Designing a nanobody against a multi-ubiquitin domain-containing protein

The target is a multi-ubiquitin domain-containing protein from Burkholderia ubonensis.

Target sequence: MDEQQVVDVAGGNEHHPVSIAVEVNDERVVLNERRVTGSQIKATAIAQAVPIQLSFQLILKRPGEASKVIGDDEAVTVHDGMVFKAIPADDNS

Starting nanobody, numbered sequentially rather than by an antibody scheme: EVQLVESGGGLVQAGGSLRLSCVASGIKIGNRLMAWYRQPPGNERDWVATIFYDFTLYADSVKGRFTVSRDNAKNTLYLQMNSLEPEDTATYYCWDYAEDIWGQGTLVTVSS

All structures and outcomes here come from computed models judged at the interface, not from measurements.

1. Q: What does Y58F/Y97L, in the binder's CDR2 and CDR3 loops, do to the starting design? A: It ranks worse, so the start remains the baseline. Binder Tyr97 lies against target Ile46 and Leu54 and hydrogen-bonds to the Leu54 backbone, which a leucine side chain cannot do. Binder Tyr58 bonds to target Asn32 through its own backbone, so Y97L seems the likelier cause, although the variant cannot be placed reliably.

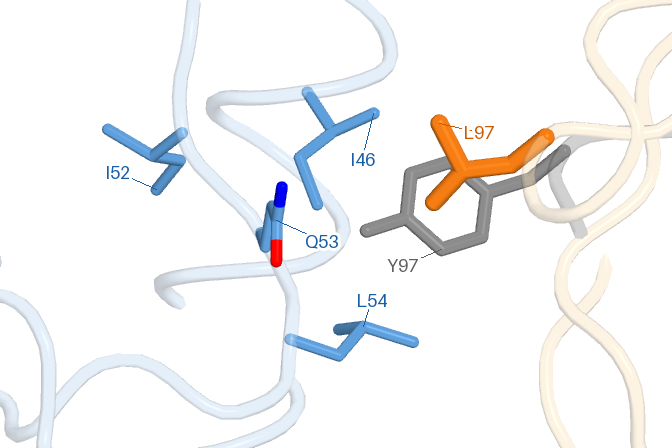
Y97L is shown near target Ile46 and Leu54, with the old side chain gray, the new one orange and target residues blue. Each close-up shows one of several predicted models, with close polar atoms joined by dashes; some don't hold up in repeat predictions, and the text doesn't count them.

2. Q: How does T50M/F55I, both in CDR2, fare? A: Predicted affinity is lower. In the baseline, Thr50 touches Ala47 on the target's helix, and Phe55 covers target Val36 and Gln40. Isoleucine may be a poor substitute for that broad ring, but the variant's position is uncertain and the two effects cannot be separated.

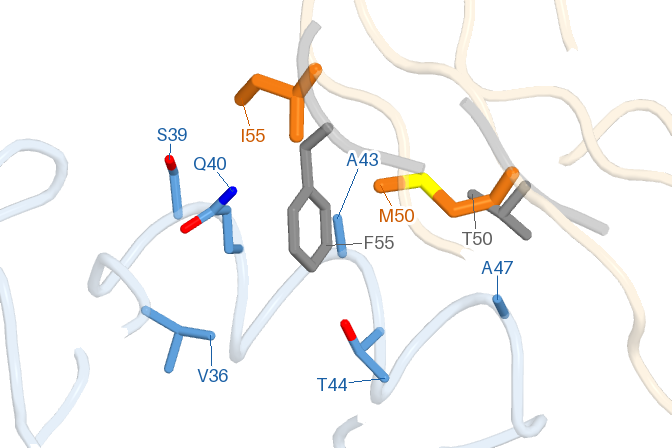
T50M/F55I appears with target Val36, Gln40 and Ala47.

3. Q: What about K28N/F52Y, in CDR1 and CDR2? A: This variant ranks better and becomes the baseline. Binder residue 28 has no lasting target contact in either form. Tyr52 meets target Ser39, Ala43 and Leu54 just as phenylalanine did, while binder Leu57 loses contact with target Asn32. The added hydroxyl may suit the partly polar surroundings, but the contacts do not explain the gain.

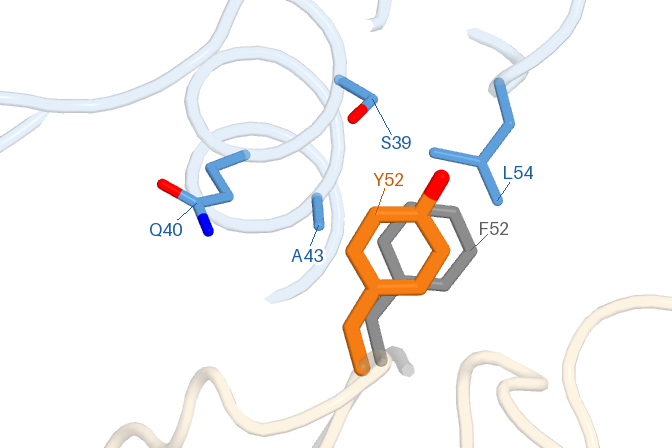
F52Y is drawn beside target Ser39, Ala43 and Leu54.

4. Q: Where does the CDR2 pair T50Y/L57T land? A: It comes out far behind in the prediction. The baseline's Thr50 and Leu57 rest on target Ala47 and Thr44, respectively. Tyrosine may crowd this helix, and threonine may be too short to replace leucine, though there is no dependable model of the complex to check either idea.

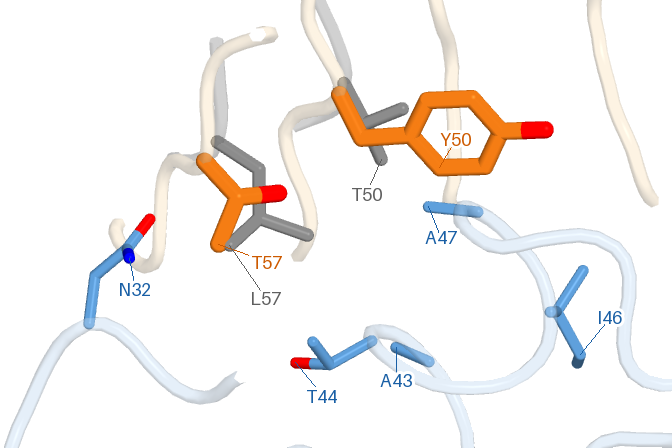
T50Y/L57T is shown with target Asn32, Thr44 and Ala47.

5. Q: What follows from T50Q/F55Y, also in CDR2? A: The variant is predicted to bind far more weakly, and its placement is unresolved. Binder Thr50 had touched target Ala47, while Phe55 had met target Glu33 and Gln40. The new amide and hydroxyl could both be costly to bury without hydrogen-bond partners.

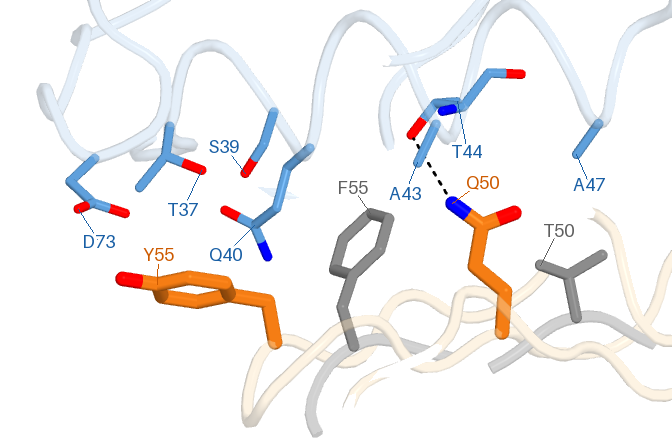
T50Q/F55Y appears near target Gln40, Thr44 and Ala47.

6. Q: How does T50S/L57Q, in the same loop, compare? A: It ranks far better, and both changes carry forward. Gln57 keeps leucine's contact with target Thr44, adds one with target Asn32 and hydrogen-bonds to that residue's backbone. Ser50 only grazes target Ala47, where threonine sat closer, and binder Leu33 loses target Leu54. The gain therefore probably comes from glutamine, which offers both reach and an amide for the target loop, though neither change is tested alone.

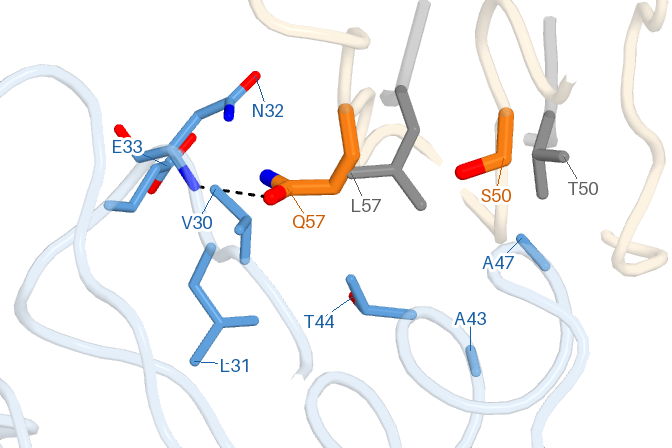
T50S/L57Q is drawn with target Asn32, Thr44 and Ala47.

7. Q: What happens with F55S/Y97I, spanning CDR2 and CDR3? A: It underperforms heavily in silico. The baseline's Phe55 spreads over target Glu33, Val36 and Gln40, and its Tyr97 over target Ile46 and Leu54. No trustworthy arrangement emerges for the variant, plausibly because it gives up both rings and tyrosine's hydrogen bond.

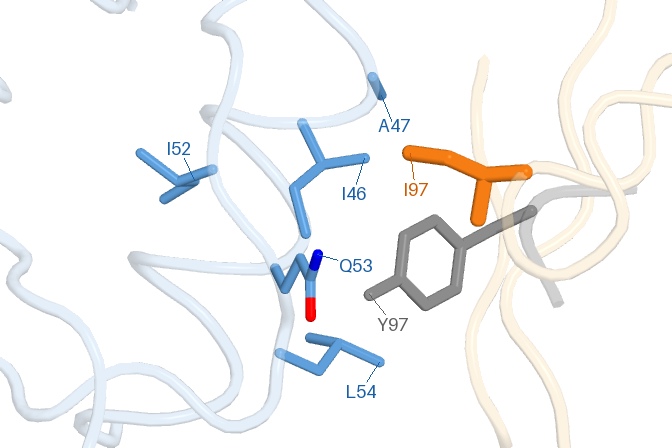
Y97I is overlaid on the baseline pose beside target Ile46 and Leu54.

8. Q: And Q57H/Y97V, in the same two loops? A: Predicted affinity is much lower, with no clear binding geometry. Histidine may not reach the backbone of target Asn32 as the flexible Gln57 does. Valine offers less surface than Tyr97 to target Ile46 and Leu54, and its side chain cannot hydrogen-bond. Either loss could matter.

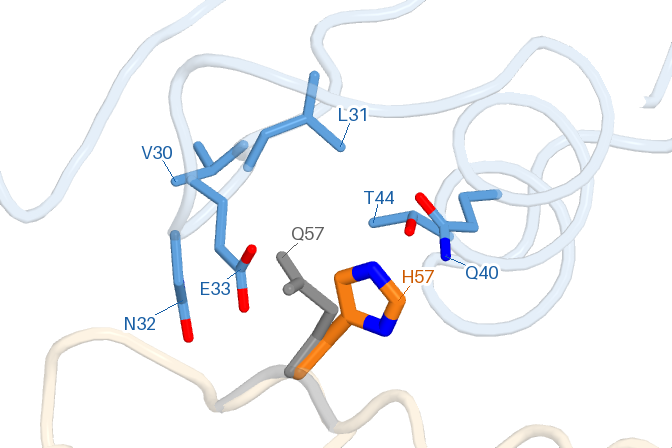
Q57H is overlaid on the baseline pose near target Asn32 and Thr44.

9. Q: What is the effect of S50M/Y53K in CDR2? A: It comes out ahead in the prediction and is the new baseline. Where Ser50 only brushed target Ala47, Met50 lies along target Ala43, Thr44 and Ala47. Binder residue 53 makes no consistent contact before or after. The likely benefit is a flexible, nonpolar chain filling the space above small helix residues, which also suggests that F55I was the liability in variant 2.

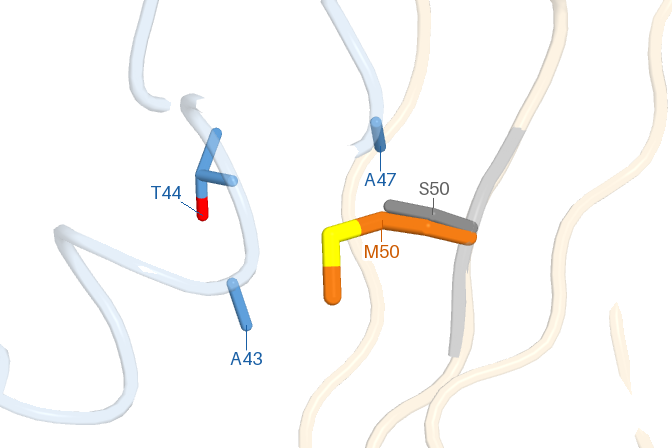
S50M is shown against target Ala43, Thr44 and Ala47.

10. Q: How does the CDR2 pair Y52P/F55I do? A: It ranks far worse. Binder Tyr52 had covered target Ser39, Ala43 and Leu54, and Phe55 the neighboring target patch of Glu33, Val36 and Gln40. Removing both rings probably strips away much of this packing, and proline may distort the loop, but the new contacts are too uncertain to read.

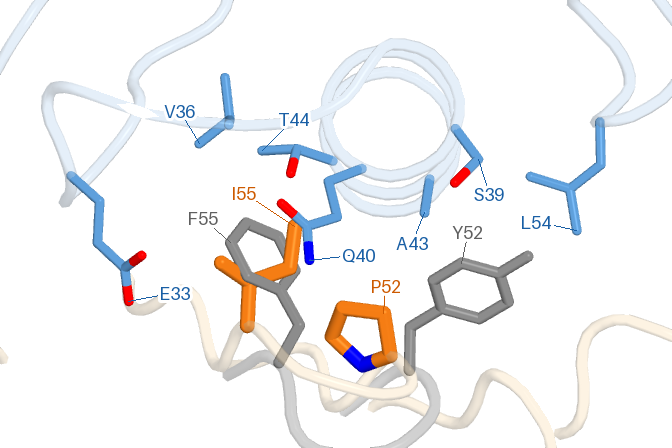
Y52P/F55I is overlaid on the baseline pose with target Val36, Gln40, Ala43 and Leu54.

11. Q: What comes of F55W/Y97P, in CDR2 and CDR3? A: It ranks about the same, and the baseline stays. Trp55 keeps phenylalanine's contacts and adds a hydrogen bond to target Glu33, while Pro97 retains target Ile46 but loses Leu54. Binder Tyr37 and Trp95 gain packing against target Ala47, and Tyr37 bonds to the backbone of target Ala49. Meanwhile, binder Trp47, Tyr52 and Gln57 lose target Ala47, Ser39 and Thr44, respectively. Gains and losses appear to cancel.

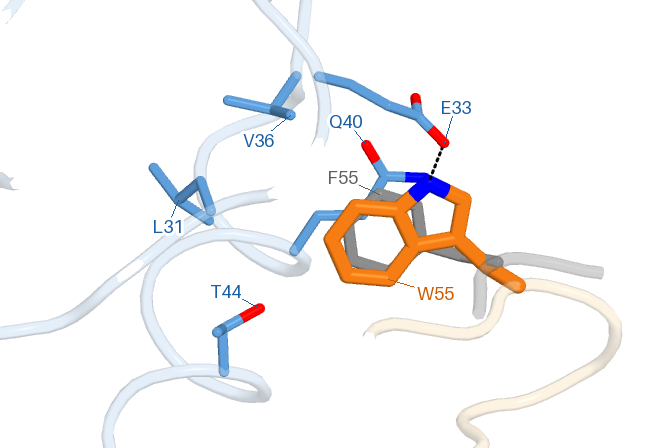
F55W is drawn beside target Glu33, Val36 and Gln40.

12. Q: Where does Y52N/Y97F, again in CDR2 and CDR3, stand? A: It is predicted to bind much more weakly. Asparagine has less reach than Tyr52 across target Ser39, Ala43 and Leu54. Phe97 keeps a ring but lacks the hydroxyl for bonding to the backbone of target Leu54. Without a reliable complex, both remain possible causes.

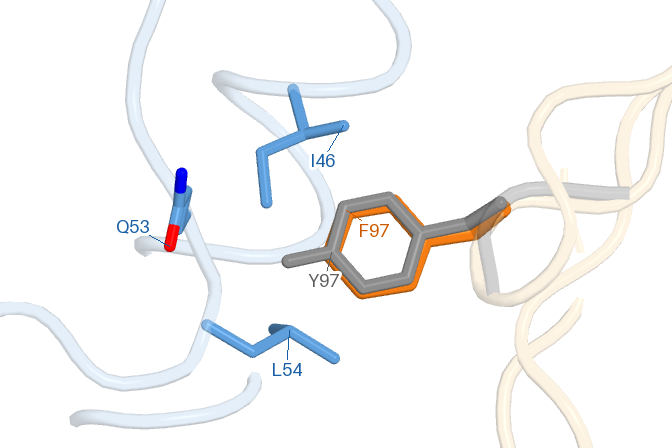
Y97F is overlaid on the baseline pose near target Ile46, Gln53 and Leu54.

13. Q: What does F55M/Y58F do within CDR2? A: It falls far behind in the prediction. Met55 still touches target Gln40 but gives up phenylalanine's contacts with target Glu33 and Val36. Binder Phe58 keeps the backbone hydrogen bond that tyrosine made to target Asn32. This points to binder position 55, where a slim chain seems unable to cover what a flat ring does.

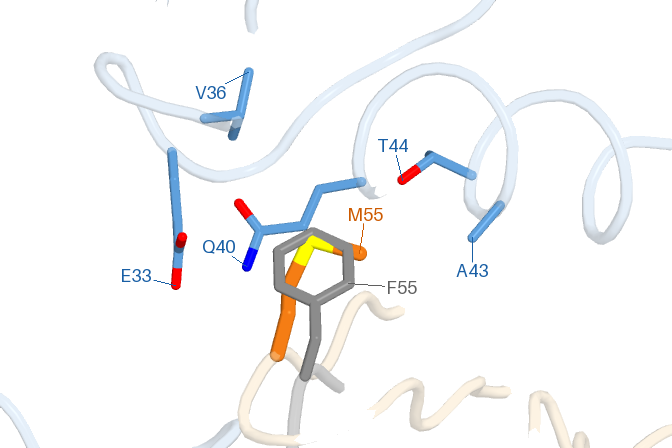
F55M appears with target Glu33, Val36 and Gln40.

14. Q: How about F55H/Y97V, in CDR2 and CDR3? A: The variant ranks far worse and has no settled position on the target. Histidine is smaller and more polar than Phe55, so it may suit target Val36 less well. Valine again removes the ring and hydroxyl that binder Tyr97 presents to target Ile46 and Leu54.

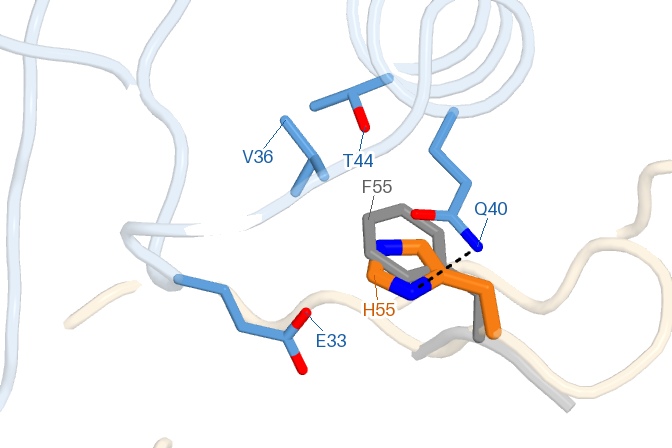
F55H is shown near target Glu33, Val36 and Gln40.

15. Q: What results from M34Q/M50T, in CDR1 and CDR2? A: It underperforms the baseline in silico. Thr50 reaches only target Ala47, surrendering methionine's contacts with target Ala43 and Thr44, although binder Leu33 regains target Leu54. This supports the value of Met50. Binder residue 34 has no stable target contact either way, but an effect on the nanobody's own fold cannot be excluded.

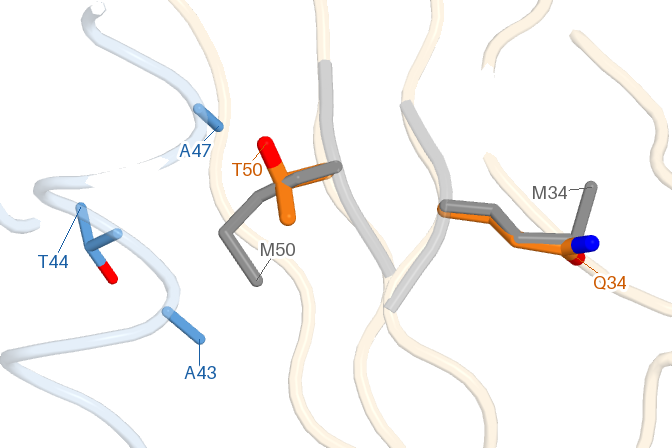
M34Q/M50T is drawn with target Ala43, Thr44 and Ala47.

16. Q: How does L33F/Y52M, also in CDR1 and CDR2, compare? A: Predicted affinity is essentially unchanged, and the variant is not adopted. Phe33 keeps leucine's contacts with target Ala43 and Ile46 and adds Ala47 and Leu54. Met52 holds target Ser39 and Ala43 but trades Leu54 for Gln40, and binder Trp95 loses target Ile46. The new ring at 33 may compensate for the one removed at 52.

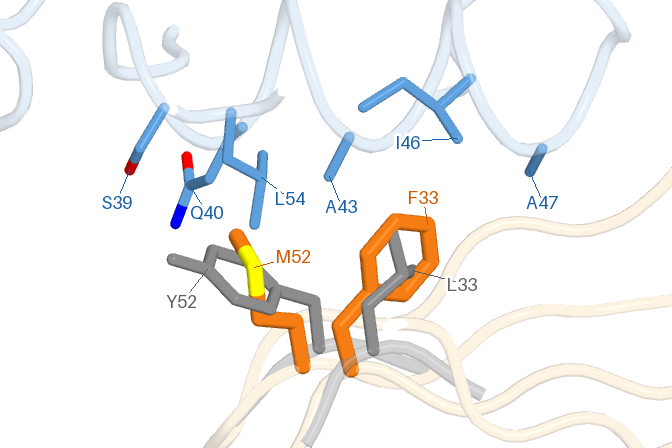
L33F/Y52M appears beside target Ser39, Ala43, Ile46 and Leu54.

17. Q: What happens with Y52T/Y58D in CDR2? A: It ranks far worse. Thr52 merely skims target Ala43 and loses Ser39 and Leu54, while Asp58 preserves the backbone bond to target Asn32. Binder Gln57 leaves target Thr44 for Leu31 and a bond to the Val30 backbone, binder Lys63 loses target Pro17 and Val18, and binder Leu33 gains target Leu54. Lost packing at 52 is a plausible cause, though the new charge may contribute.

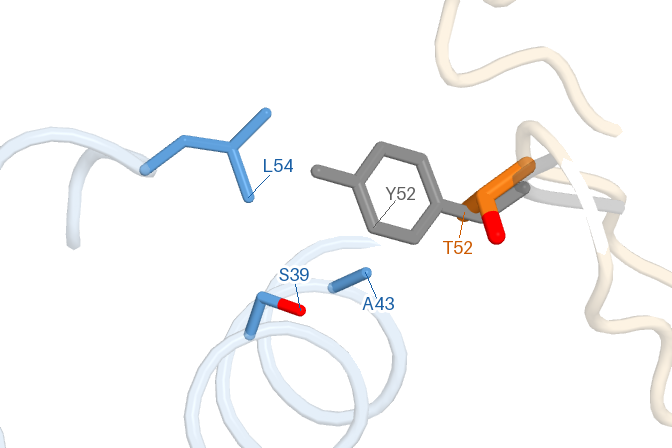
Y52T is shown with target Ser39, Ala43 and Leu54.

18. Q: Where does L33T/T56H, in CDR1 and CDR2, come out? A: Predicted affinity is far lower. Leu33 had nestled against target Ala43 and Ile46, whereas Thr33 makes only glancing contact with target Ala43 and Leu54. Binder Met50 also loses target Thr44. Binder residue 56 just swaps a faint contact with target Glu33 for one with Asn32, so the shorter, more polar residue 33 is the likelier cause.

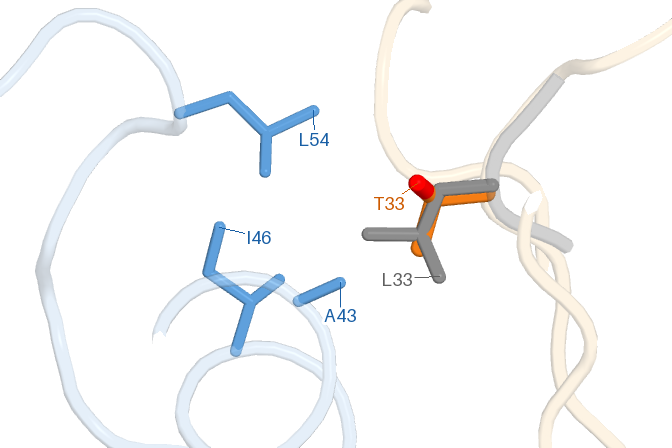
L33T is drawn near target Ala43, Ile46 and Leu54.

19. Q: What is the effect of the CDR2 pair Y52R/F55Q? A: It underperforms by a wide margin in silico, leaving the baseline in place. Flexible charged or polar chains replace the rings that covered target Ala43, Leu54 and Val36. They probably match these nonpolar residues poorly, although the modelled complex is too doubtful to confirm it.

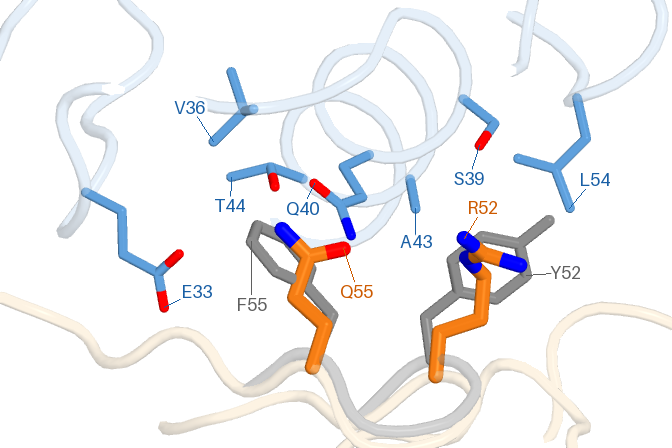
Y52R/F55Q is overlaid on the baseline pose with target Val36, Gln40, Ala43 and Leu54.

The best design overall is variant 9, which carries K28N/T50M/F52Y/Y53K/L57Q relative to the start. It ranks far better than the starting nanobody, and its interface is predicted with confidence.

Final sequence: EVQLVESGGGLVQAGGSLRLSCVASGINIGNRLMAWYRQPPGNERDWVAMIYKDFTQYADSVKGRFTVSRDNAKNTLYLQMNSLEPEDTATYYCWDYAEDIWGQGTLVTVSS

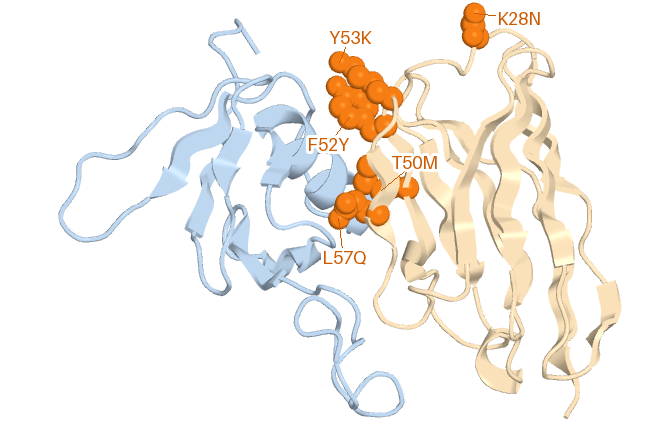
The final complex shows the target in pale blue and the binder in pale orange, with side chains that differ from the start as orange spheres.

The predictions favor a binder that covers the target's helix around Ala43, Thr44, Ile46 and Ala47 with nonpolar side chains and hydrogen-bonds to the flanking loops. On the binder, that means leucine or a similarly substantial hydrophobic residue at 33, methionine at 50, tyrosine at 52 and a broad ring such as phenylalanine at 55. Binder Gln57 and Tyr97 combine packing with bonds to the backbone of target Asn32 and Leu54, respectively.

In support, binder Tyr37, Trp47 and Trp95 meet the end of the helix, and binder Asp60 and Lys63 reach the target loop from Pro17 to Ser19. Binder Tyr58 bonds through its backbone, while Asn28 and Lys53 are carried along with no evident role in contact.

The predictions disfavor variants with small or strongly polar residues at binder positions 33, 52 and 55, or with tyrosine or glutamine at 50. Variants that replace Tyr52 or Tyr97 hold level only when a larger ring is added elsewhere in the interface. Because every variant pairs two changes, these preferences are inferences, but they point toward keeping the aromatic coverage, filling the space over the helix and giving the target's exposed backbone a hydrogen-bond partner.